The binder covered a mixed surface on its target, the inhibitor of KinA sporulation pathway (a predicted exonuclease) from Thioalbus denitrificans. Part of the site was a long loop bearing aromatic and arginine side chains, and the rest came mostly from neighbouring helices and strands.

Target sequence: MNMRTEPPAIATPLLVVDLEATCWDPNDRSRPAPRPGWRYAGEIIEIGAMRVDPRDWRILQRFQTFVRPSYHPQLSDYCRRLTHIRQEDVDSAPTFPQALAAFVQAFAIAPDQPPAWGSWGAYDLLQLEDECRKHGLPFPLAGARHTNLKDRAARQLGTPRRGIAATLRHLGLKFEGVPHRALEDVRNIVRVLEAADLQTPPPTGP

The starting minibinder, 67 residues long: GALTDEEQKELIRAGLAEVRRILDANPNATDGVYPVIQYIEARLDKEFFHAFIDDVDRIEKEAAARQ

The predicted pose of the binder on its target:
Amino acid sequence: MNMRTEPPAIATPLLVVDLEATCWDPNDRSRPAPRPGWRYAGEIIEIGAMRVDPRDWRILQRFQTFVRPSYHPQLSDYCRRLTHIRQEDVDSAPTFPQALAAFVQAFAIAPDQPPAWGSWGAYDLLQLEDECRKHGLPFPLAGARHTNLKDRAARQLGTPRRGIAATLRHLGLKFEGVPHRALEDVRNIVRVLEAADLQTPPPTGP
Amino acid sequence: GALTDEEQKELIRAGLAEVRRILDANPNATDGVYPVIQYIEARLDKEFFHAFIDDVDRIEKEAAARQ
């Protein structure tokens, strides 16, 4: 996508996705060695998503699952503190292939017409692609229009890119619920979409 | 200890410069950037890392569009 091209309006139901993944403090001796061919060391441990109607941003459907990491199954202390996800949450969770299948089924994602979707930043797109590749699975949103909602919101508001909570504060709102949990983050992203009226294309130039 | 905000911003700048250098030499060298990404992943707080990834995605798309 050329960054000078005006992004299209959000005119069809939008699938808003947030992921949580394993992570380690830089000083953590249990940090895994880099793996050739992987983009990230982190593995998905939670998927949250909502399908929303861009006419009024009402929630049409929601989905959440924890995911059991395959390659580094023990969550670091840092990861648990940051995400509030407990070891027992992931130990009892479906594997990534099972979780992905449930996600596809929940939203009736058809491989020849994947839905338009968005996330708060490019990370979730690239992490989902990487996780599919790690597991030898096709990416179910391949070819779908992806919107970086962080960039879209910053452009619409005339502000620097910010996290979800900071963007809500700029809009005079407070983050609701527990941050760094996938479905909670999605709900707050939707609150940004509604408050910033992101259905309307962003203004051209200053 | 953990890096300061300014140290993290500097690491982002250095990482992005390396990503640009790799992709300028070969726009299809997506595997070539992975060691840089994992190096940065290991050293940044989550918010800084996600900001880095936003810029990596932009650079990759710009490089692809120039082909």
């Amino acid at each position: 996508m050329n960054m000078r091209t005006e992004p299209p309006a959000i005119a069809t139901p939008l699938l808003v996705v947030d992921l949580e993944a394993t992570c380690w403090d830089p000083n953590d001796r249990s940090r895994p060695a880099p793996r050739p061919g992987w983009r990230y060391a982190g593995e998905i441990i939670e998927i949250g998503a909502m399908r929303v109607d861009p006419r009024d941003w009402r929630i049409l459907q929601r989905f959440q699952t924890f995911v059991r990491p395959s390659y580094h199954p023990q969550l670091s202390d840092y990861c648990r503190r940051l995400t509030h996800i407990r070891q027992e949450d992931v130990d009892s969770a479906p594997t990534f292939p099972q979780a992905l299948a449930a996600f596809v089924q929940a939203f009736a994602i058809a491989p020849d017409q994947p839905p338009a979707w968005g996330s708060w930043g490019a990370y979730d797109l690239l992490q989902l692609e990487d996780e599919c590749r790690k597991h030898g699975l096709p990416f179910p949103l391949a070819g779908a229009r992806h919107t970086n909602l962080k960039d879209r919101a910053a452009r619409q508001l005339g502000t620097p890119r910010r996290g979800i909570a900071a963007t809500l504060r700029h809009l005079g709102l407070k983050f609701e619920g527990v941050p760094h949990r996938a479905l909670e983050d999605v709900r707050n992203i939707v609150r940004v979409l509604e408050a910033a009226d992101l259905q309307t294309p962003p203004p051209t130039g200053p | 200890g953990a890096l300061t905000d300014e140290e993290q911003k500097e690491l982002i700048r250095a990482g992005l410069a390396e990503v640009r250098r790799i992709l300028d030499a070969n726009p299809n060298a997506t595997d070539g950037v992975y060691p840089v990404i994992q190096y940065i992943e290991a050293r940044l707080d989550k918010e800084f890392f996600h900001a880095f990834i936003d810029d990596v995605d932009r650079i990759e798309k710009e490089a692809a569009a120039r082909q």

All structures and outcomes here were computed, by predicting each complex and assessing its interface, and none was measured. The binder's second helix lay against the long loop, while its third reached across target Tyr40, Tyr123 and Arg161. A script made each variant from the best design so far, called the template.

The first variant put Asp45 to Glu, Ala51 to Lys and Ile53 to Val on the binder, and predicted binding went far down. Ile53 had rested against target Tyr40, Ala122 and Tyr123, whereas Ala51 only grazed target Arg161 and Asp45, in a loop, had no lasting partner. The variant could not be placed reliably on the target, leaving no new contacts to explain the loss.

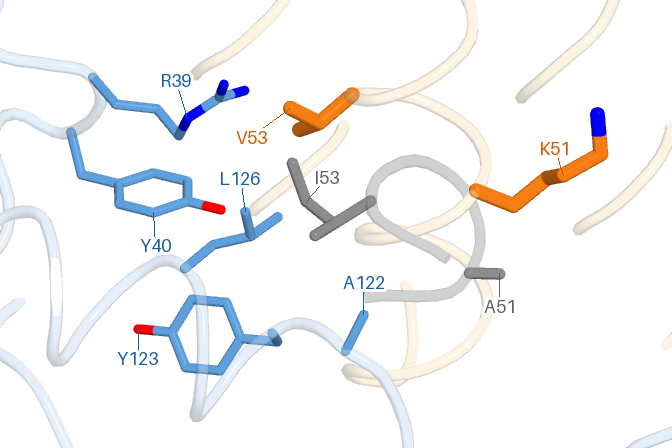
Ile53 to Val and Ala51 to Lys near target Tyr40, Ala122 and Tyr123, with old side chains gray, new ones orange and target residues blue. Here and below, any dashes link polar atoms that lie close in one sampled model; the discussion ignores those that don't recur across predictions.

For Phe49 to Leu, Ala51 to Pro and Arg58 to Asn, the model expected binding to fall steeply. No convincing complex emerged. The edits removed an aromatic ring from against target Tyr40 and Tyr123, gave up a salt bridge to target Asp151, and put a helix-breaking proline in the third helix. Any of these could have hurt.

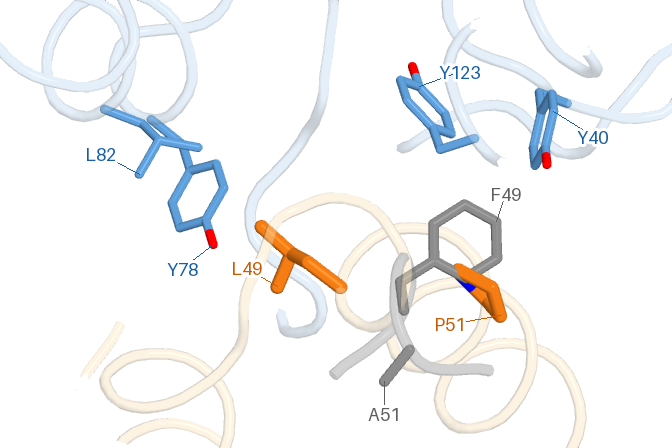
Phe49 to Leu and Ala51 to Pro, with target Tyr40, Tyr78, Leu82 and Tyr123.

Edited by Pro35 to Ala, Asp55 to Glu and Arg58 to Asp, the binder was predicted to bind more strongly. Arg58 had paired with target Asp151 while sitting near the like charge of target Arg161. Asp58 reversed that arrangement, bridging to Arg161, while Glu55 kept only a trace of the old Asp55 contact with that arginine.

Position 35 had no stable contact either way, though alanine may suit the second helix better. Elsewhere, binder Gln38, Asp54 and Asp57 gained packing against target Trp38, Arg161 and Leu126, respectively. No single edit could be credited, and all three entered the template.

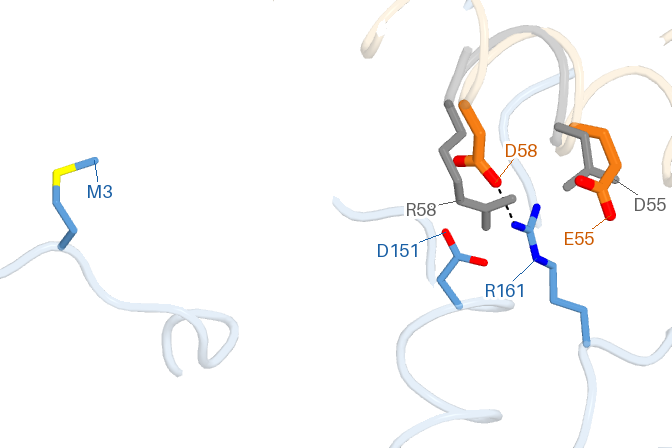
Arg58 to Asp and Asp55 to Glu, with target Asp151 and Arg161.

In the presence of Ala2 to Pro and Ile53 to Ala, modelled binding appeared enhanced. Position 2 brushed target Asn27 before and after. Ala53 kept its contact with target Tyr123 but let go of Tyr40 and Ala122, so the contacts alone did not explain the gain. A smaller side chain may have let the helix settle more comfortably. Both edits were carried forward.

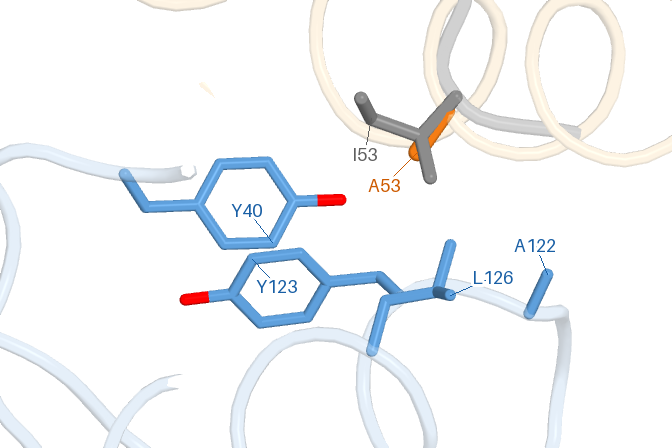
Ile53 to Ala, with target Tyr40, Ala122, Tyr123 and Leu126.

Tyr34 to Phe, Ala42 to Ser and Arg43 to Asn, all in the second helix, sent predicted binding far below the new template's. Tyr34 had lain against target Gly37, Trp38 and Arg39 and hydrogen-bonded to Arg133, while the other two sat by target Arg31. The binder shifted, and none of the replacements held a contact. Losing the tyrosine hydroxyl was one plausible cause.

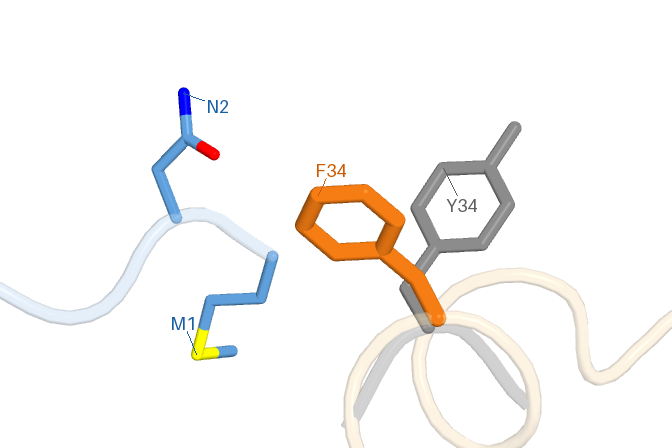
Tyr34 to Phe, with the old binder laid onto the variant's pose beside target Met1 and Asn2.

For Gln38 to His and Glu55 to Asp, binding was expected to drop sharply. The model found no dependable placement. Gln38 had nestled against target Pro34, Trp38 and Tyr40, hydrogen-bonding to the backbone of Arg35 and Trp38, a fit that a rigid ring may struggle to copy. The other edit restored the starting residue near target Arg161.

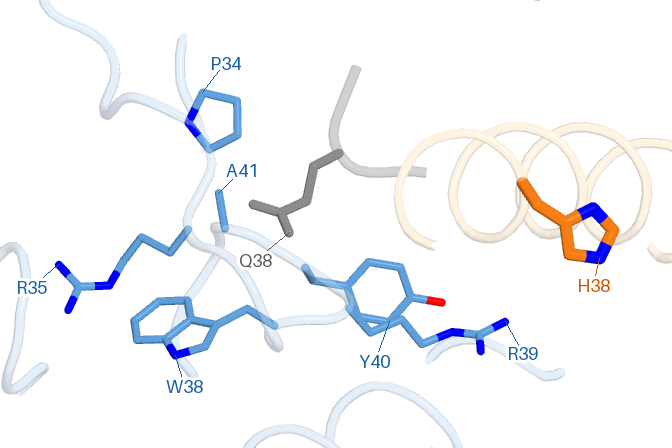
Gln38 to His, overlaid on the template's pose with target Pro34, Arg35, Trp38 and Tyr40.

Given Ala53 to Thr, Glu55 to Arg and Arg66 to Tyr, the binder was predicted to bind much less strongly. Its position became uncertain. Arg55 may have been repelled by target Arg161, and threonine, less suited to helices than alanine, may have sat poorly against target Tyr123. Arg66 had made no regular contact.

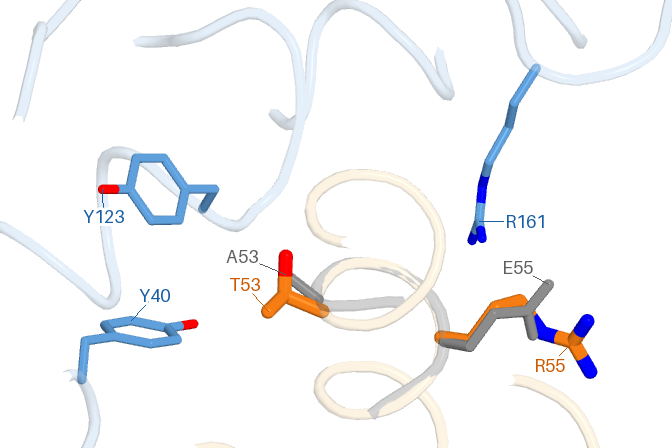
Ala53 to Thr and Glu55 to Arg in the template's pose, with target Tyr40, Tyr123 and Arg161.

With Asp31 to Ala, Gln38 to His and Ala53 to Ile, computed binding appeared diminished. Position 31 stayed free of the target. His38 still met target Pro34 and bonded to the backbone of Trp38 and now Arg39, but lost the Arg35 bond and the packing against Trp38 and Tyr40. Ile53 regained target Tyr40 and Ala122. Histidine could therefore be accommodated, and the fuller packing at 53 was not enough to bring the variant level with the template.

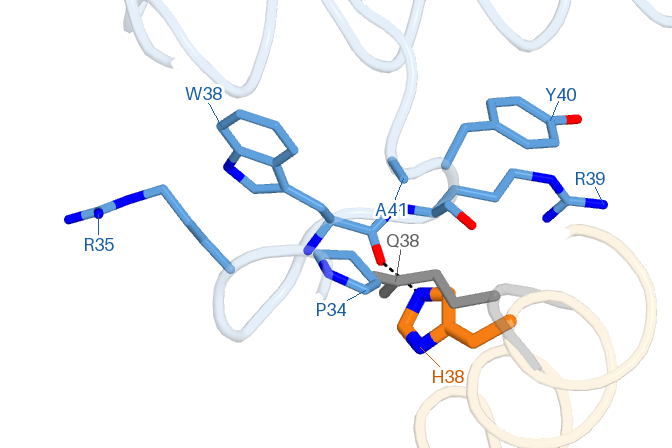
Gln38 to His, with target Pro34, Arg35, Trp38, Arg39 and Tyr40.

Gln38 to Asn and Arg43 to Gly took predicted binding a long way down. There was no trustworthy complex to inspect. Asparagine keeps the amide but is one carbon shorter, perhaps too short to reach the target loop's backbone. Glycine removed a like charge near target Arg31 but may have loosened the helix.

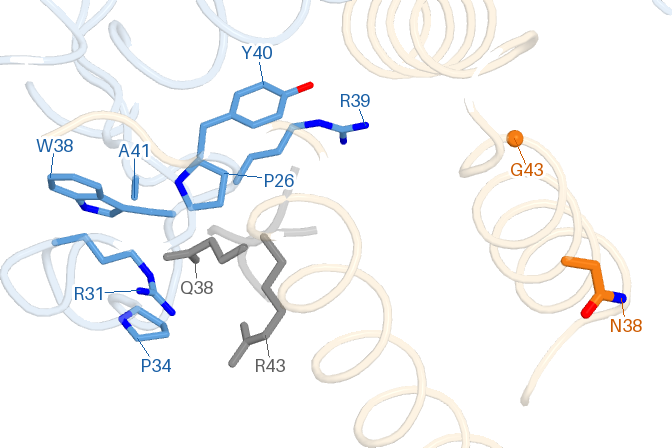
Gln38 to Asn and Arg43 to Gly in the template's pose, with target Arg31, Pro34 and Trp38.

For Glu60 to Asp and Lys61 to Glu, the model expected a large fall in binding. It could not settle on an arrangement. Glu60 had formed a salt bridge with target Arg39, which the shorter aspartate might miss. Lys61 had no consistent partner, though its charge reversal could also have mattered.

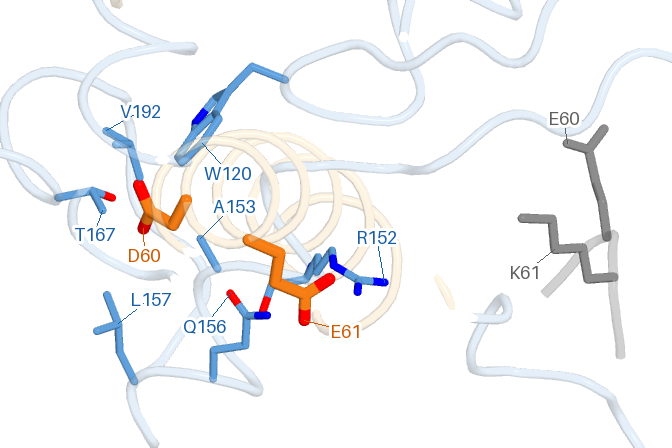
Lys61 to Glu and Glu60 to Asp in the template's pose, with target residues including Trp120, Arg152 and Gln156.

Once edited by Lys46 to Arg, His50 to Asp and Arg66 to Lys, the binder was predicted to hold far more weakly. No clear binding mode remained. Lys46 had paired with target Glu20 and leaned on Leu82, where arginine's larger head might fit badly. Aspartate seemed a poor substitute for the His50 ring against target Tyr123. Position 66 had been outside the interface.

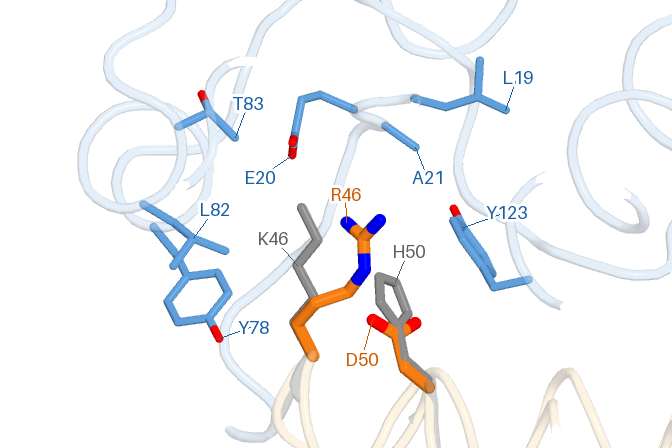
Lys46 to Arg and His50 to Asp in the template's pose, with target Glu20, Leu82 and Tyr123.

With Ile37 to Val and Glu62 to Phe present, modelled binding looked greatly reduced. The docking was unreliable. Ile37 had pressed against target Arg39 and Tyr40, and valine may have left a gap there. Glu62 had not engaged the target, so phenylalanine may simply have added exposed hydrophobic surface.

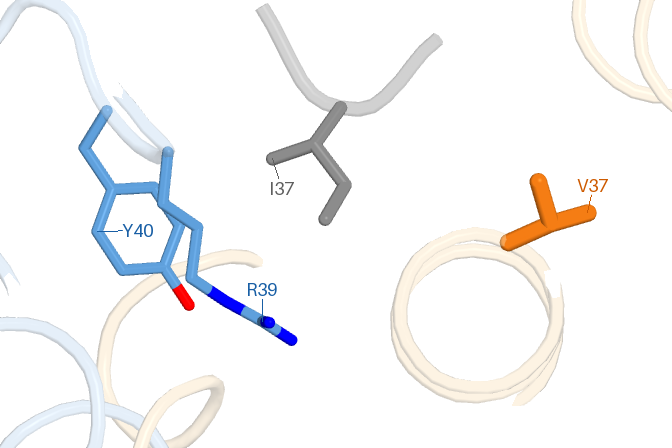
Ile37 to Val in the template's pose, with target Arg39 and Tyr40.

Glu41 to Arg and Lys61 to Arg left predicted binding far lower than the template's. Glu41 had tucked against target Tyr40 and Ala41 and hydrogen-bonded to the backbone of Ala41 and Gly42. Arg41 merely skimmed target Thr22, Cys23, Tyr40 and Tyr123, and binder Gln38 lost packing too. Position 61 remained unengaged. A likely explanation was that arginine's side chain cannot accept hydrogen bonds from backbone amides as a carboxylate can.

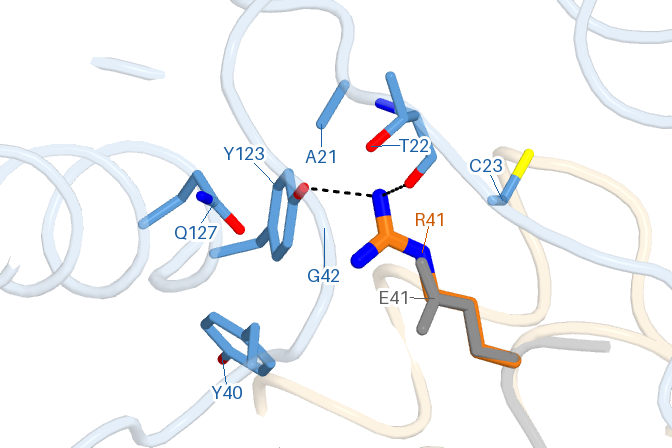
Glu41 to Arg, with the old binder laid onto the variant's pose beside target Thr22, Cys23, Tyr40 and Gly42.

For Glu47 to Met, Phe49 to Tyr and Glu62 to Ser, binding was expected to decline steeply. The complex was too uncertain to read. An added hydroxyl may have crowded the spot where Phe49 met target Tyr40 and Tyr123. Glu47 had only brushed target His180, and Glu62 had no contact to lose.

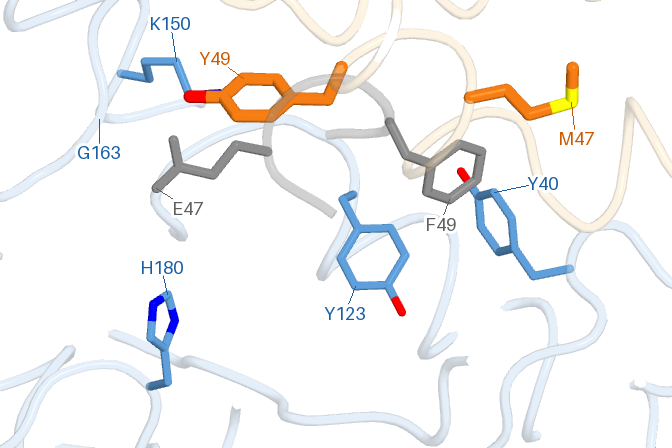
Phe49 to Tyr and Glu47 to Met in the template's pose, with target Tyr40, Tyr123 and His180.

In the presence of Tyr34 to Asp, Asp57 to Asn and Asp58 to Met, computed binding appeared much diminished. The binder had no credible placement. These edits took the aromatic ring off the target loop, neutralized the residue lying against target Ala122 and Leu126, and removed the acid paired with target Arg161. Their effects could not be separated.

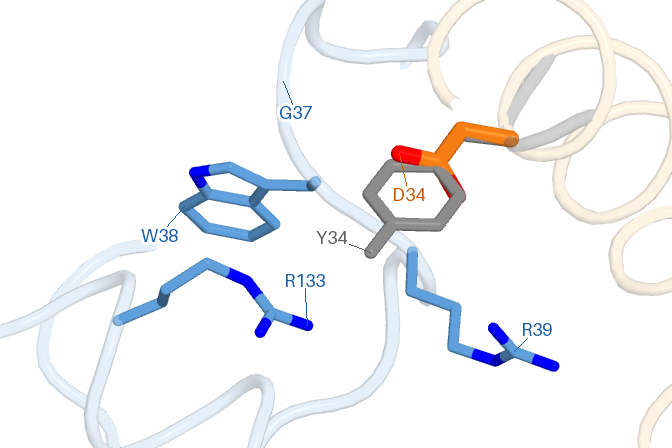
Tyr34 to Asp in the template's pose, with target Gly37, Trp38, Arg39 and Arg133.

The best design overall was the fourth variant, which carried Ala2 to Pro, Pro35 to Ala, Ile53 to Ala, Asp55 to Glu and Arg58 to Asp. Its interface was modelled with confidence, and its predicted binding was far better than the starting design's.

Final sequence: GPLTDEEQKELIRAGLAEVRRILDANPNATDGVYAVIQYIEARLDKEFFHAFADEVDDIEKEAAARQ

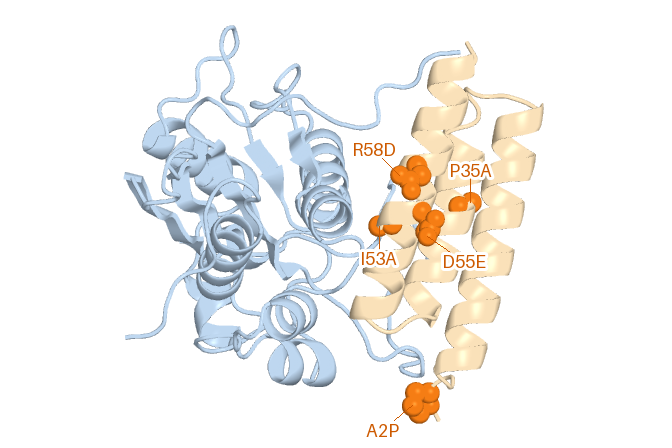
The final complex, with the target pale blue, the binder pale orange and side chains that differ from the start as orange spheres.

Along the target's long loop, the predictions favored a binder with a hydroxyl-bearing ring at 34, isoleucine's bulk at 37, and a long amide at 38 and a carboxylate at 41 to bond with the backbone. Against target Tyr123, they favored the rings of binder Phe49 and His50 beside a small residue at 53. Complementary charges completed the interface: binder Lys46 with target Glu20, and binder Asp54, Asp58 and Glu60 with target Lys150, Arg161 and Arg39, respectively.

Because edits always came in groups, each preference remained an inference. On that evidence, the predictions argued against shortening binder residues 37, 38 or 60, altering the rings at 34, 49 or 50, placing positive charge at 41 or near target Arg161, and adding proline or glycine within the contacting helices.